The target is a TIR domain-containing protein from Nitrospirota, and the binder is a nanobody.

Target sequence: MTQQKITIFISHAKDDETLAILLKDFLENIFLNANFFVSGSDLGGGEVWIEELRDKLESATAIIALITPYAVENKWVYFEAGAGFAQRRSIPLIADGMTFKTLPIPLSLLQGRTFDISGLKALTSDIAILMVS

Starting nanobody: EVQLVESGGGLVQPGGSLRLSCAASGFTFDIIGSAWFRQAPGKEREFVAESLLPNVTNYGASVVGRFTMSRDDSKNTVYLQMNSLRAEDTAVYYCAAKELTEDLILDYYWGQGTLVTVSS

The predicted pose of the binder on its target:
Amino acid sequence: MTQQKITIFISHAKDDETLAILLKDFLENIFLNANFFVSGSDLGGGEVWIEELRDKLESATAIIALITPYAVENKWVYFEAGAGFAQRRSIPLIADGMTFKTLPIPLSLLQGRTFDISGLKALTSDIAILMVS
Amino acid sequence: EVQLVESGGGLVQPGGSLRLSCAASGFTFDIIGSAWFRQAPGKEREFVAESLLPNVTNYGASVVGRFTMSRDDSKNTVYLQMNSLRAEDTAVYYCAAKELTEDLILDYYWGQGTLVTVSS
């Protein structure tokens, strides 16, 4: 019987793609038994794409929302973060000068972490706890 | 200087058990996490187990249910309890530790390995 890998979903604005890839690479080296899905918020439309997005959000153990000044103006980052709200699976990761005080509603209703050494360590623990929930 | 020293390897019969230890100096295992890997002759290194938190461990599909990872923070040591050993578990077992630096670089530290031989 094969143990199923967990899925970590990374939500980001298109302008933050480079930062999102760096975050993915960092997490891959921490969570050695995990799959990653990095959402490009440049949506071409189409029914097949929306069904794939739904399936990935539903199956994700954790949804990491990369929050920058670009992300707070991106409707899809809010939508993707909202998918895990009820299960407390969504974690805002705050970067590029954003603070918890400037985090807009509804993102401010989630327990967020900062993109620094203490925040990344806390994020690692948050994801690990979700793996056993 | 960071050092990891594995011990507890040896020769064991199929169905037997061994407990591997990995003692660390120069840092603690409670920073990011630790892992066990193994490498059989002529094969690529294979993930065996990882400890992300004291109560959160993940196992490779080939060992799940047979191997148990644990740690003793007071001794700065992690363990791999290997039960129901099979011939295909024969390998050099390596301990690894993961440390996040202040520059946000993830460093890996590796031990020298300990040989486990399961003879049929």
């Amino acid at each position: 019987m094969t143990q199923q890998k967990i899925t970590i979903f990374i939500s980001h604005a298109k302008d933050d793609e480079t930062l999102a890839i760096l975050l993915k690479d960092f997490l891959e080296n921490i969570f050695l038994n995990a799959n990653f899905f990095v959402s490009g918020s440049d949506l071409g439309g189409g029914e097949v794409w929306i069904e794939e997005l739904r399936d990935k959000l539903e199956s994700a153990t954790a949804i990491i929302a990369l929050i920058t000044p670009y992300a707070v103006e991106n409707k899809w980052v809010y939508f993707e973060a909202g998918a895990g709200f009820a299960q407390r699976r969504s974690i805002p990761l705050i970067a590029d000068g954003m603070t918890f005080k400037t985090l807009p509603i509804p993102l401010s209703l989630l327990q967020g972490r900062t993109f620094d050494i203490s925040g990344l360590k806390a994020l690692t623990s948050d994801i690990a706890i979700l793996m056993v929930s | 200087e960071v050092q990891l020293v594995e011990s507890g390897g040896g020769l064991v019969q199929p169905g037997g058990s061994l407990r591997l230890s990995c003692a660390a100096s120069g840092f603690t295992f409670d920073i990011i996490g630790s892992a066990w890997f193994r490498q059989a002759p002529g094969k690529e290194r294979e993930f065996v187990a990882e400890s992300l938190l004291p109560n959160v461990t993940n196992y490779g599909a080939s060992v799940v249910g047979r191997f148990t990872m644990s740690r003793d923070d007071s001794k700065n040591t992690v363990y791999l309890q290997m039960n129901s050993l099979r011939a295909e578990d024969t390998a050099v077992y390596y301990c690894a530790a993961k440390e996040l630096t202040e520059d946000l670089i993830l460093d890996y530290y590796w031990g020298q390995g300990t040989l486990v031989t399961v003879s049929s």

Numbering is sequential along each chain, not by an antibody scheme. The site is a largely hydrophobic helical surface, with target Phe26, Asn29 and Ile30 on one side and the stretch from Ile117 to Val132 on the other. An adjoining target loop presents Phe31 and Leu32. All structures and binding changes here are computational predictions, not experimental observations.

## Candidate 1: positions 50 and 101

Glu50Ile and Thr101Ala in the starting nanobody make predicted binding much weaker. Binder Glu50, in CDR2, lies against target Leu32 and hydrogen-bonds to its backbone, while Thr101, in CDR3, only grazes target Ile117. The mutant has no reliable pose, but isoleucine's inability to make that hydrogen bond is a plausible cause. The starting design remains the current lead.

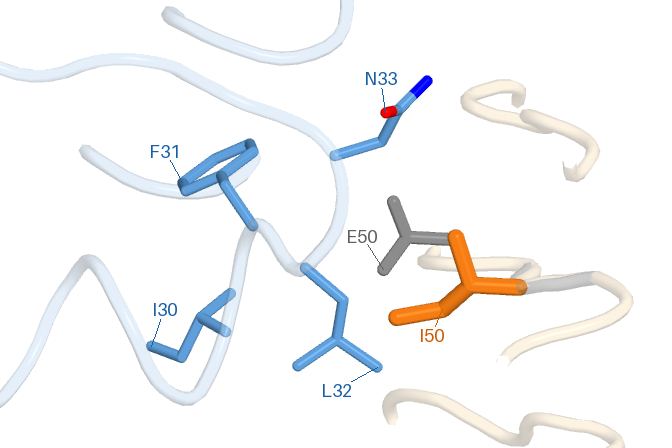
Glu50Ile overlaid on the earlier pose, with the old side chain gray, the new one orange, and target Ile30, Phe31, Leu32 and Asn33 blue. Here and below, any dashes link polar atoms that lie close in one sampled model; the discussion ignores those that don't recur across predictions.

## Candidate 2: along CDR3

With Thr101Arg, Glu102Asp, Leu106Ile and Tyr108Glu, predicted affinity decreases. Of the original residues, only Leu106 sits firmly on the target, against Asn29 and Ile30. Altered branching there or the redistributed charge could be responsible, but the complex is too uncertain to say. None of the mutations is kept.

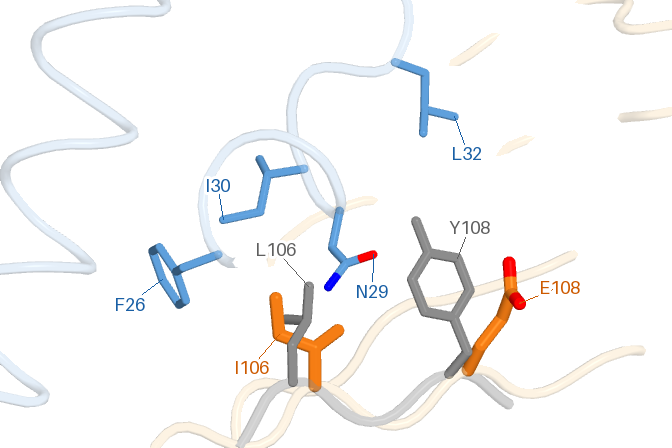
Leu106Ile and Tyr108Glu beside target Phe26, Asn29, Ile30 and Leu32.

## Candidate 3: positions 32 and 106

The candidate carrying Ile32Leu and Leu106Val is predicted to bind more tightly. In CDR1, Ile32 touches only target Ile30, whereas leucine also reaches target Phe26 and Lys121. Val106 keeps the contacts with target Asn29 and Ile30 and adds Phe26. Nearby, binder Asp30 gains a salt bridge to target Lys121, and binder Ile31 settles against target Thr124 and Ser125. The reshaped aliphatic pair seems to fit this hydrophobic patch better, though neither mutation is isolated. This becomes the current lead.

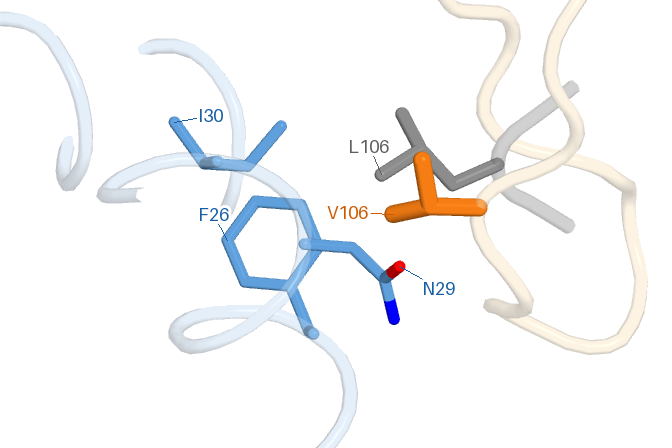
Leu106Val with target Phe26, Asn29 and Ile30.

## Candidate 4: positions 29 and 52

Phe29Tyr and Leu52Tyr sharply decrease predicted affinity. In the current lead, Phe29 has no persistent target contact, while Leu52 rests on target Ile30, Phe31 and Met131. The mutant cannot be placed reliably, so a disturbed CDR1 and a poor fit at position 52 both remain possible. The pair is dropped.

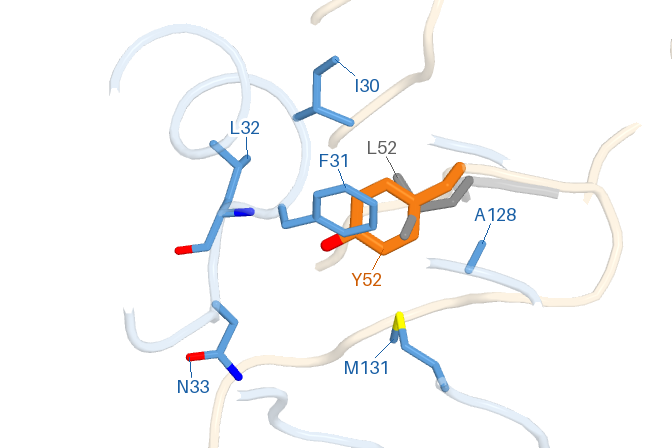
Leu52Tyr among target Ile30, Phe31, Ala128 and Met131.

## Candidate 5: across CDR2

Predicted binding is far weaker with Glu50Ile, Leu53Tyr, Val56Trp and Thr57Asn. The glutamate that bonds to the target backbone is again removed. Bulky rings also replace Leu53, which touches target Ala128, and Val56, which touches target Met131 and Val132. Crowding may add to the loss, although there is no trustworthy pose to show it. The current lead stands.

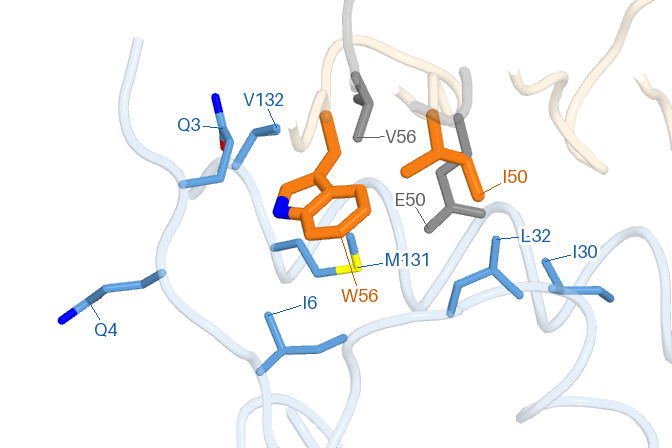
Val56Trp and Glu50Ile with target Gln3, Leu32, Met131 and Val132.

## Candidate 6: CDR1 and CDR3

Ile31Val, Lys98Val, Val106Leu and Tyr108His give a nanobody predicted to bind much more weakly. In the current lead, Lys98 hydrogen-bonds to the backbone of target Asn29 and Ile30, which a valine side chain cannot do. That is a reasonable suspect, but the other mutated positions also touch the target and the new arrangement is unresolved. The set is discarded.

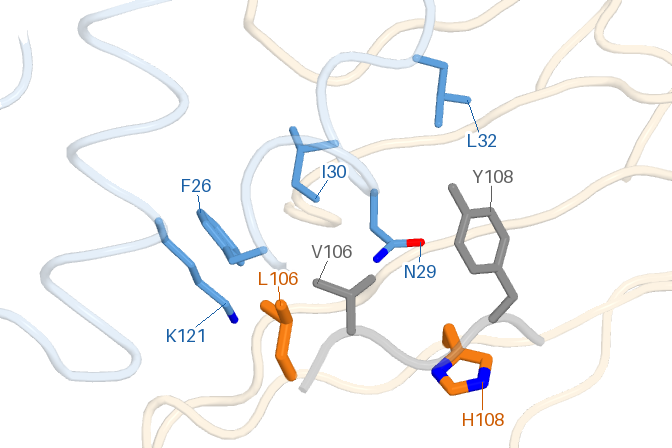
Val106Leu and Tyr108His overlaid on the earlier pose, near target Phe26, Asn29 and Ile30.

## Candidate 7: positions 52 and 57

With Leu52Tyr and Thr57Ala, predicted affinity increases. Tyr52 retains leucine's contacts with target Ile30, Phe31 and Met131, extends to Ala128, and hydrogen-bonds to the Ile30 backbone. A ring tipped with a hydroxyl seems well suited to a greasy surface edged by exposed backbone. Position 57 stays peripheral, while binder Glu50 gains a hydrogen bond to the backbone of target Asn33.

Both mutations enter the current lead. Since Tyr52 can be accommodated, Phe29Tyr now looks the likelier problem in candidate 4.

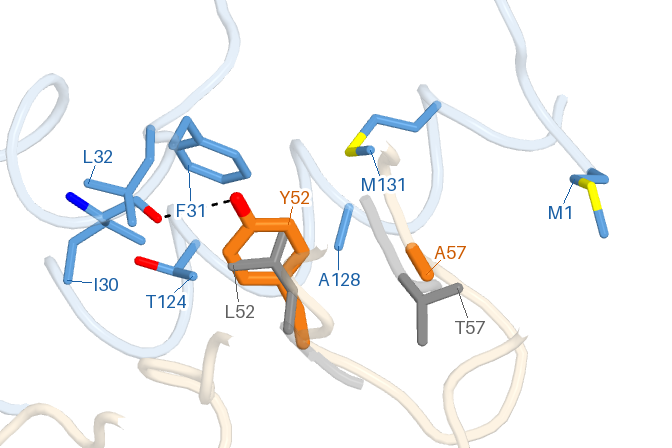
Leu52Tyr and Thr57Ala with target Ile30, Phe31, Ala128 and Met131.

## Candidate 8: three tryptophans and an isoleucine

Leu32Trp, Val56Trp, Leu100Ile and Leu104Trp greatly weaken predicted binding. Trp32 reaches further, to target Leu120 and Thr124, but the other positions give ground. Trp56 loses target Ala128, Ile100 loses target Ile117 and Leu120, and Trp104 loses target Phe115. Binder Val106 also comes off target Ile30. The added bulk may prevent the loops from seating together, and the current lead is unchanged.

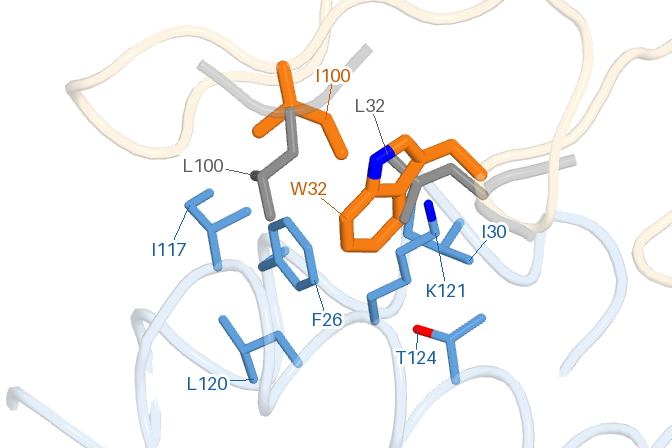
Leu32Trp and Leu100Ile with target Phe26, Ile30, Ile117, Leu120, Lys121 and Thr124.

## Candidate 9: positions 57 and 98

Predicted affinity falls steeply with Ala57Asn and Lys98Tyr. Ala57 merely brushes target Met131, but Lys98 lies along target Ile30 and Leu32 and bonds to the backbone of Asn29 and Ile30. No dependable pose emerges, but a rigid tyrosine probably cannot mimic a flexible amine reaching the carbonyls at a helix end. Neither mutation is retained.

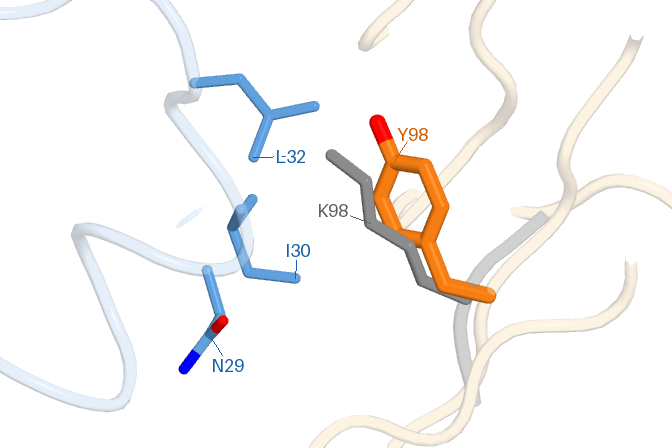
Lys98Tyr beside target Asn29, Ile30 and Leu32.

## Candidate 10: all three loops

Ser34Thr, Pro54Val, Glu102Pro and Tyr108His make predicted binding stronger. Pro54 has no lasting target contact, whereas Val54 meets target Ser125 and Ile129. His108 preserves tyrosine's packing and backbone hydrogen bond at target Asn29. Thr34 stays off the target, and Pro102 only skims target Ile117.

Binder Asp30, Leu53 and Leu100 now gather against target Lys121, while binder Ile31 loses its contacts. The new hydrophobic contact at position 54 is an attractive explanation, and proline may stiffen CDR3, but the effects cannot be separated. All four mutations pass into the current lead.

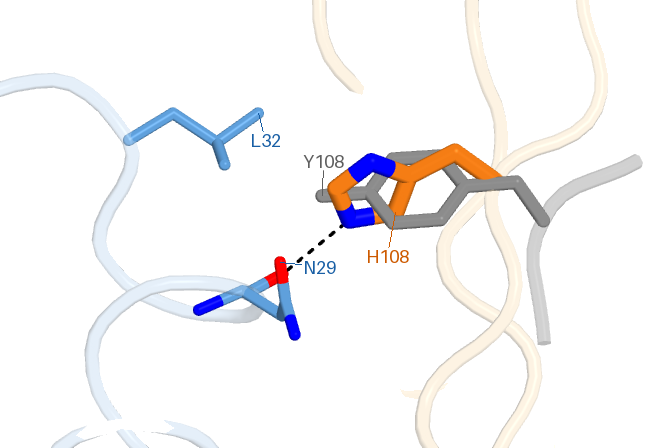
Tyr108His with target Asn29 and Leu32.

## Candidate 11: positions 50 and 59

The Glu50Lys and Tyr59Pro candidate is predicted to bind far more weakly. Glu50 nestles against target Phe31 and Leu32 and bonds to the backbone of Leu32 and Asn33. Lysine cannot accept those hydrogen bonds, and proline might distort the strand at the otherwise peripheral position 59. Without a credible pose, both explanations are inferences. The current lead stays.

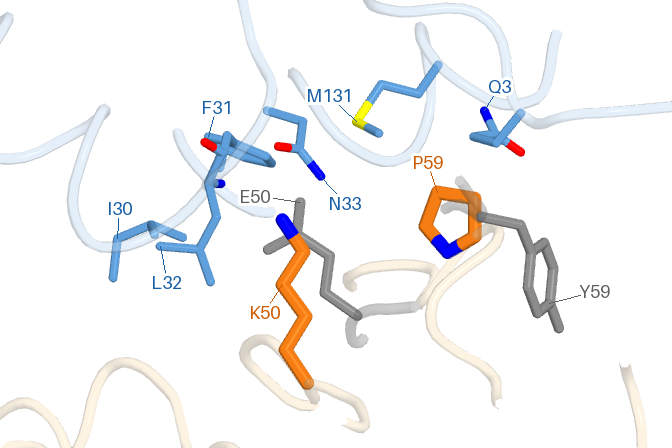
Glu50Lys and Tyr59Pro with target Gln3, Phe31, Leu32 and Asn33.

## Candidate 12: positions 54 and 108

Val54Phe and His108Tyr bring a large decrease in predicted affinity. Phe54 keeps target Ile129 but loses Ser125, and Tyr108 keeps the hydrogen bond to target Asn29 without packing against it. Binder Leu53 leaves target Lys121, and new hydrogen bonds from binder Asn58 and Tyr59 evidently do not compensate. Earlier leads carry Tyr108, so the larger ring at 54 is the more likely cause. Both mutations are set aside.

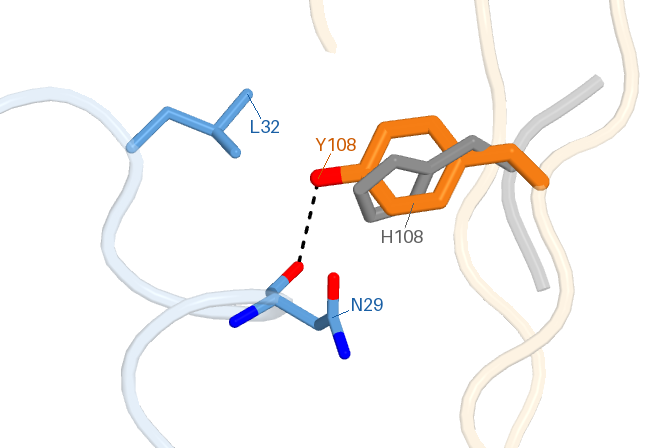
His108Tyr beside target Asn29 and Leu32.

## Candidate 13: positions 52 and 100

With Tyr52Val and Leu100Tyr, predicted binding is much weaker. Valine may be too short to span target Phe31, Ala128 and Met131 as Tyr52 does, while tyrosine may crowd the place Leu100 occupies against target Phe26 and Lys121. The mutant's placement is too uncertain to tell, and it goes no further.

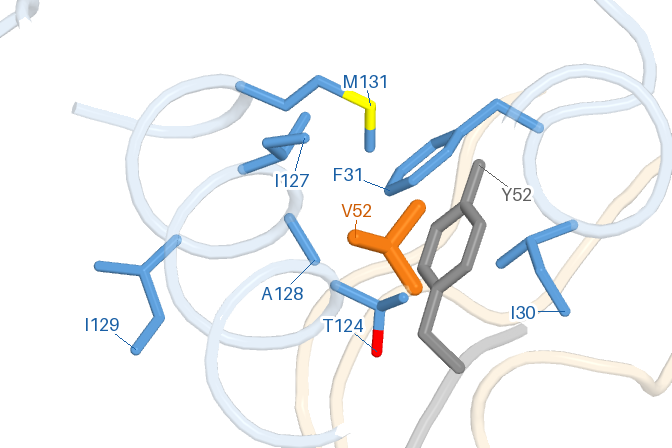
Tyr52Val overlaid on the earlier pose, with target Phe31, Ala128 and Met131.

## Candidate 14: CDR2 and CDR3

Leu53Ile, Lys98Val, Asp103Thr and Val106Leu decrease predicted affinity substantially. Ile53 adds target Ser125, Leu106 touches the same residues as valine, and position 103 remains off the interface. The visible losses lie elsewhere: Val98 gives up lysine's packing and backbone hydrogen bond at target Ile30, and binder Leu100 leaves target Lys121. This again implicates the loss of Lys98 without isolating it. The current lead holds.

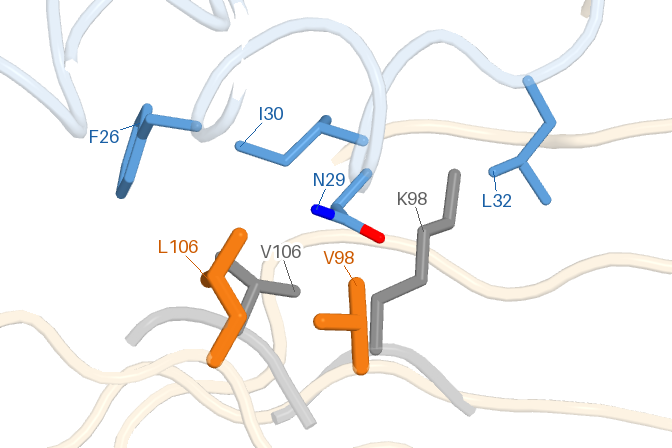
Val106Leu and Lys98Val with target Phe26, Asn29, Ile30 and Leu32.

## Candidate 15: positions 32, 53, 58 and 104

Leu32Trp, Leu53Val, Asn58Asp and Leu104Phe yield a candidate predicted to bind much more weakly. Each alters a contact: binder Leu32 with target Phe26, Ile30 and Lys121, Leu53 with target Lys121, Asn58 with target Met131, and Leu104 with target Ile117 and Leu120. Aromatics at 32 and 104 recall candidate 8 and suggest crowding, though no clear pose confirms it. Nothing is carried forward.

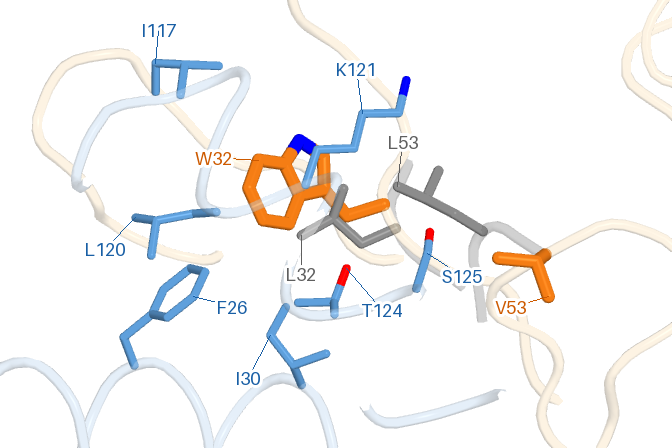
Leu32Trp and Leu53Val with target Phe26, Ile30, Lys121 and Ser125.

## Candidate 16: positions 52 and 54

Tyr52Lys and Val54Met make predicted binding far weaker. Lysine would put a charge where the ring covers hydrophobic target Phe31, Ala128 and Met131, and methionine is longer than the valine beside target Ser125 and Ile129. Either could be costly, but the geometry is unresolved. The current lead is retained.

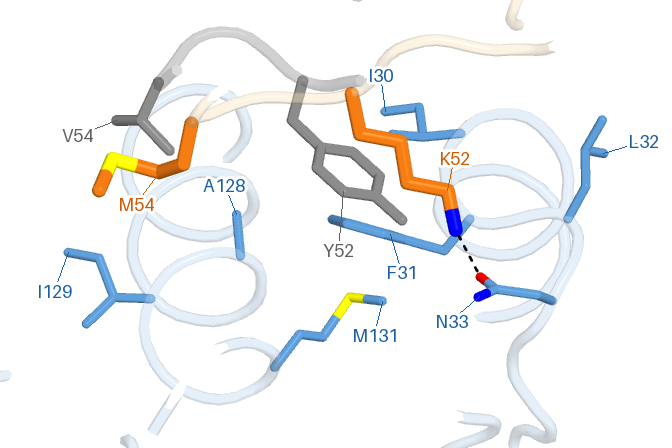
Tyr52Lys and Val54Met with target Phe31, Ala128, Ile129 and Met131.

## What this target wants

The best design is candidate 10, predicted to bind much more tightly than the start. It carries Ile32Leu, Ser34Thr, Leu52Tyr, Pro54Val, Thr57Ala, Glu102Pro, Leu106Val and Tyr108His.

Final nanobody: EVQLVESGGGLVQPGGSLRLSCAASGFTFDILGTAWFRQAPGKEREFVAESYLVNVANYGASVVGRFTMSRDDSKNTVYLQMNSLRAEDTAVYYCAAKELTPDLIVDHYWGQGTLVTVSS

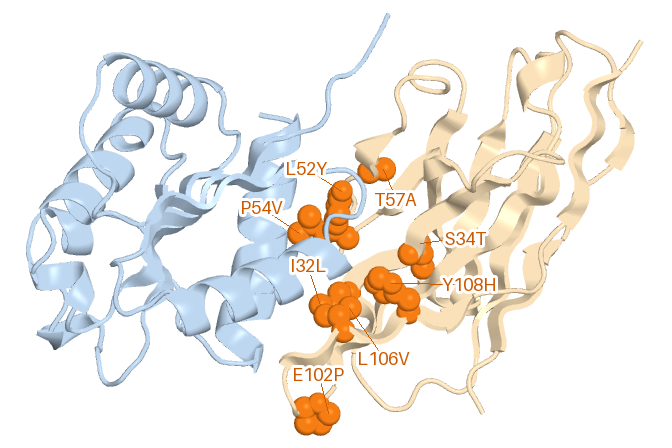
The final complex, with the target pale blue, the binder pale orange, and side chains that differ from the start as orange spheres.

The predictions favor polar partners for the exposed target backbone from Asn29 to Asn33: an acceptor at binder Glu50, a long donor at Lys98, and a hydrogen-bonding ring such as His108. Framework Phe37 and Phe47 of the binder rest against the same stretch. Every candidate replacing Glu50 or Lys98 fares much worse, though always alongside other mutations.

Around these, the predictions favor modest aliphatic side chains. Binder Leu32, Leu100, Leu104 and Val106 cover target Phe26, Ile30, Ile117 and Leu120, while binder Val54 and Val56 follow the target helix from Ser125 to Val132. Binder Tyr52 supplies a ring over target Phe31 and Met131, and binder Asp30 pairs with target Lys121.

The changes to avoid, on this evidence, are removing the side chains that bond to the target backbone, making binder position 52 small or charged, and placing large aromatics at binder positions 32, 54, 56, 100 or 104.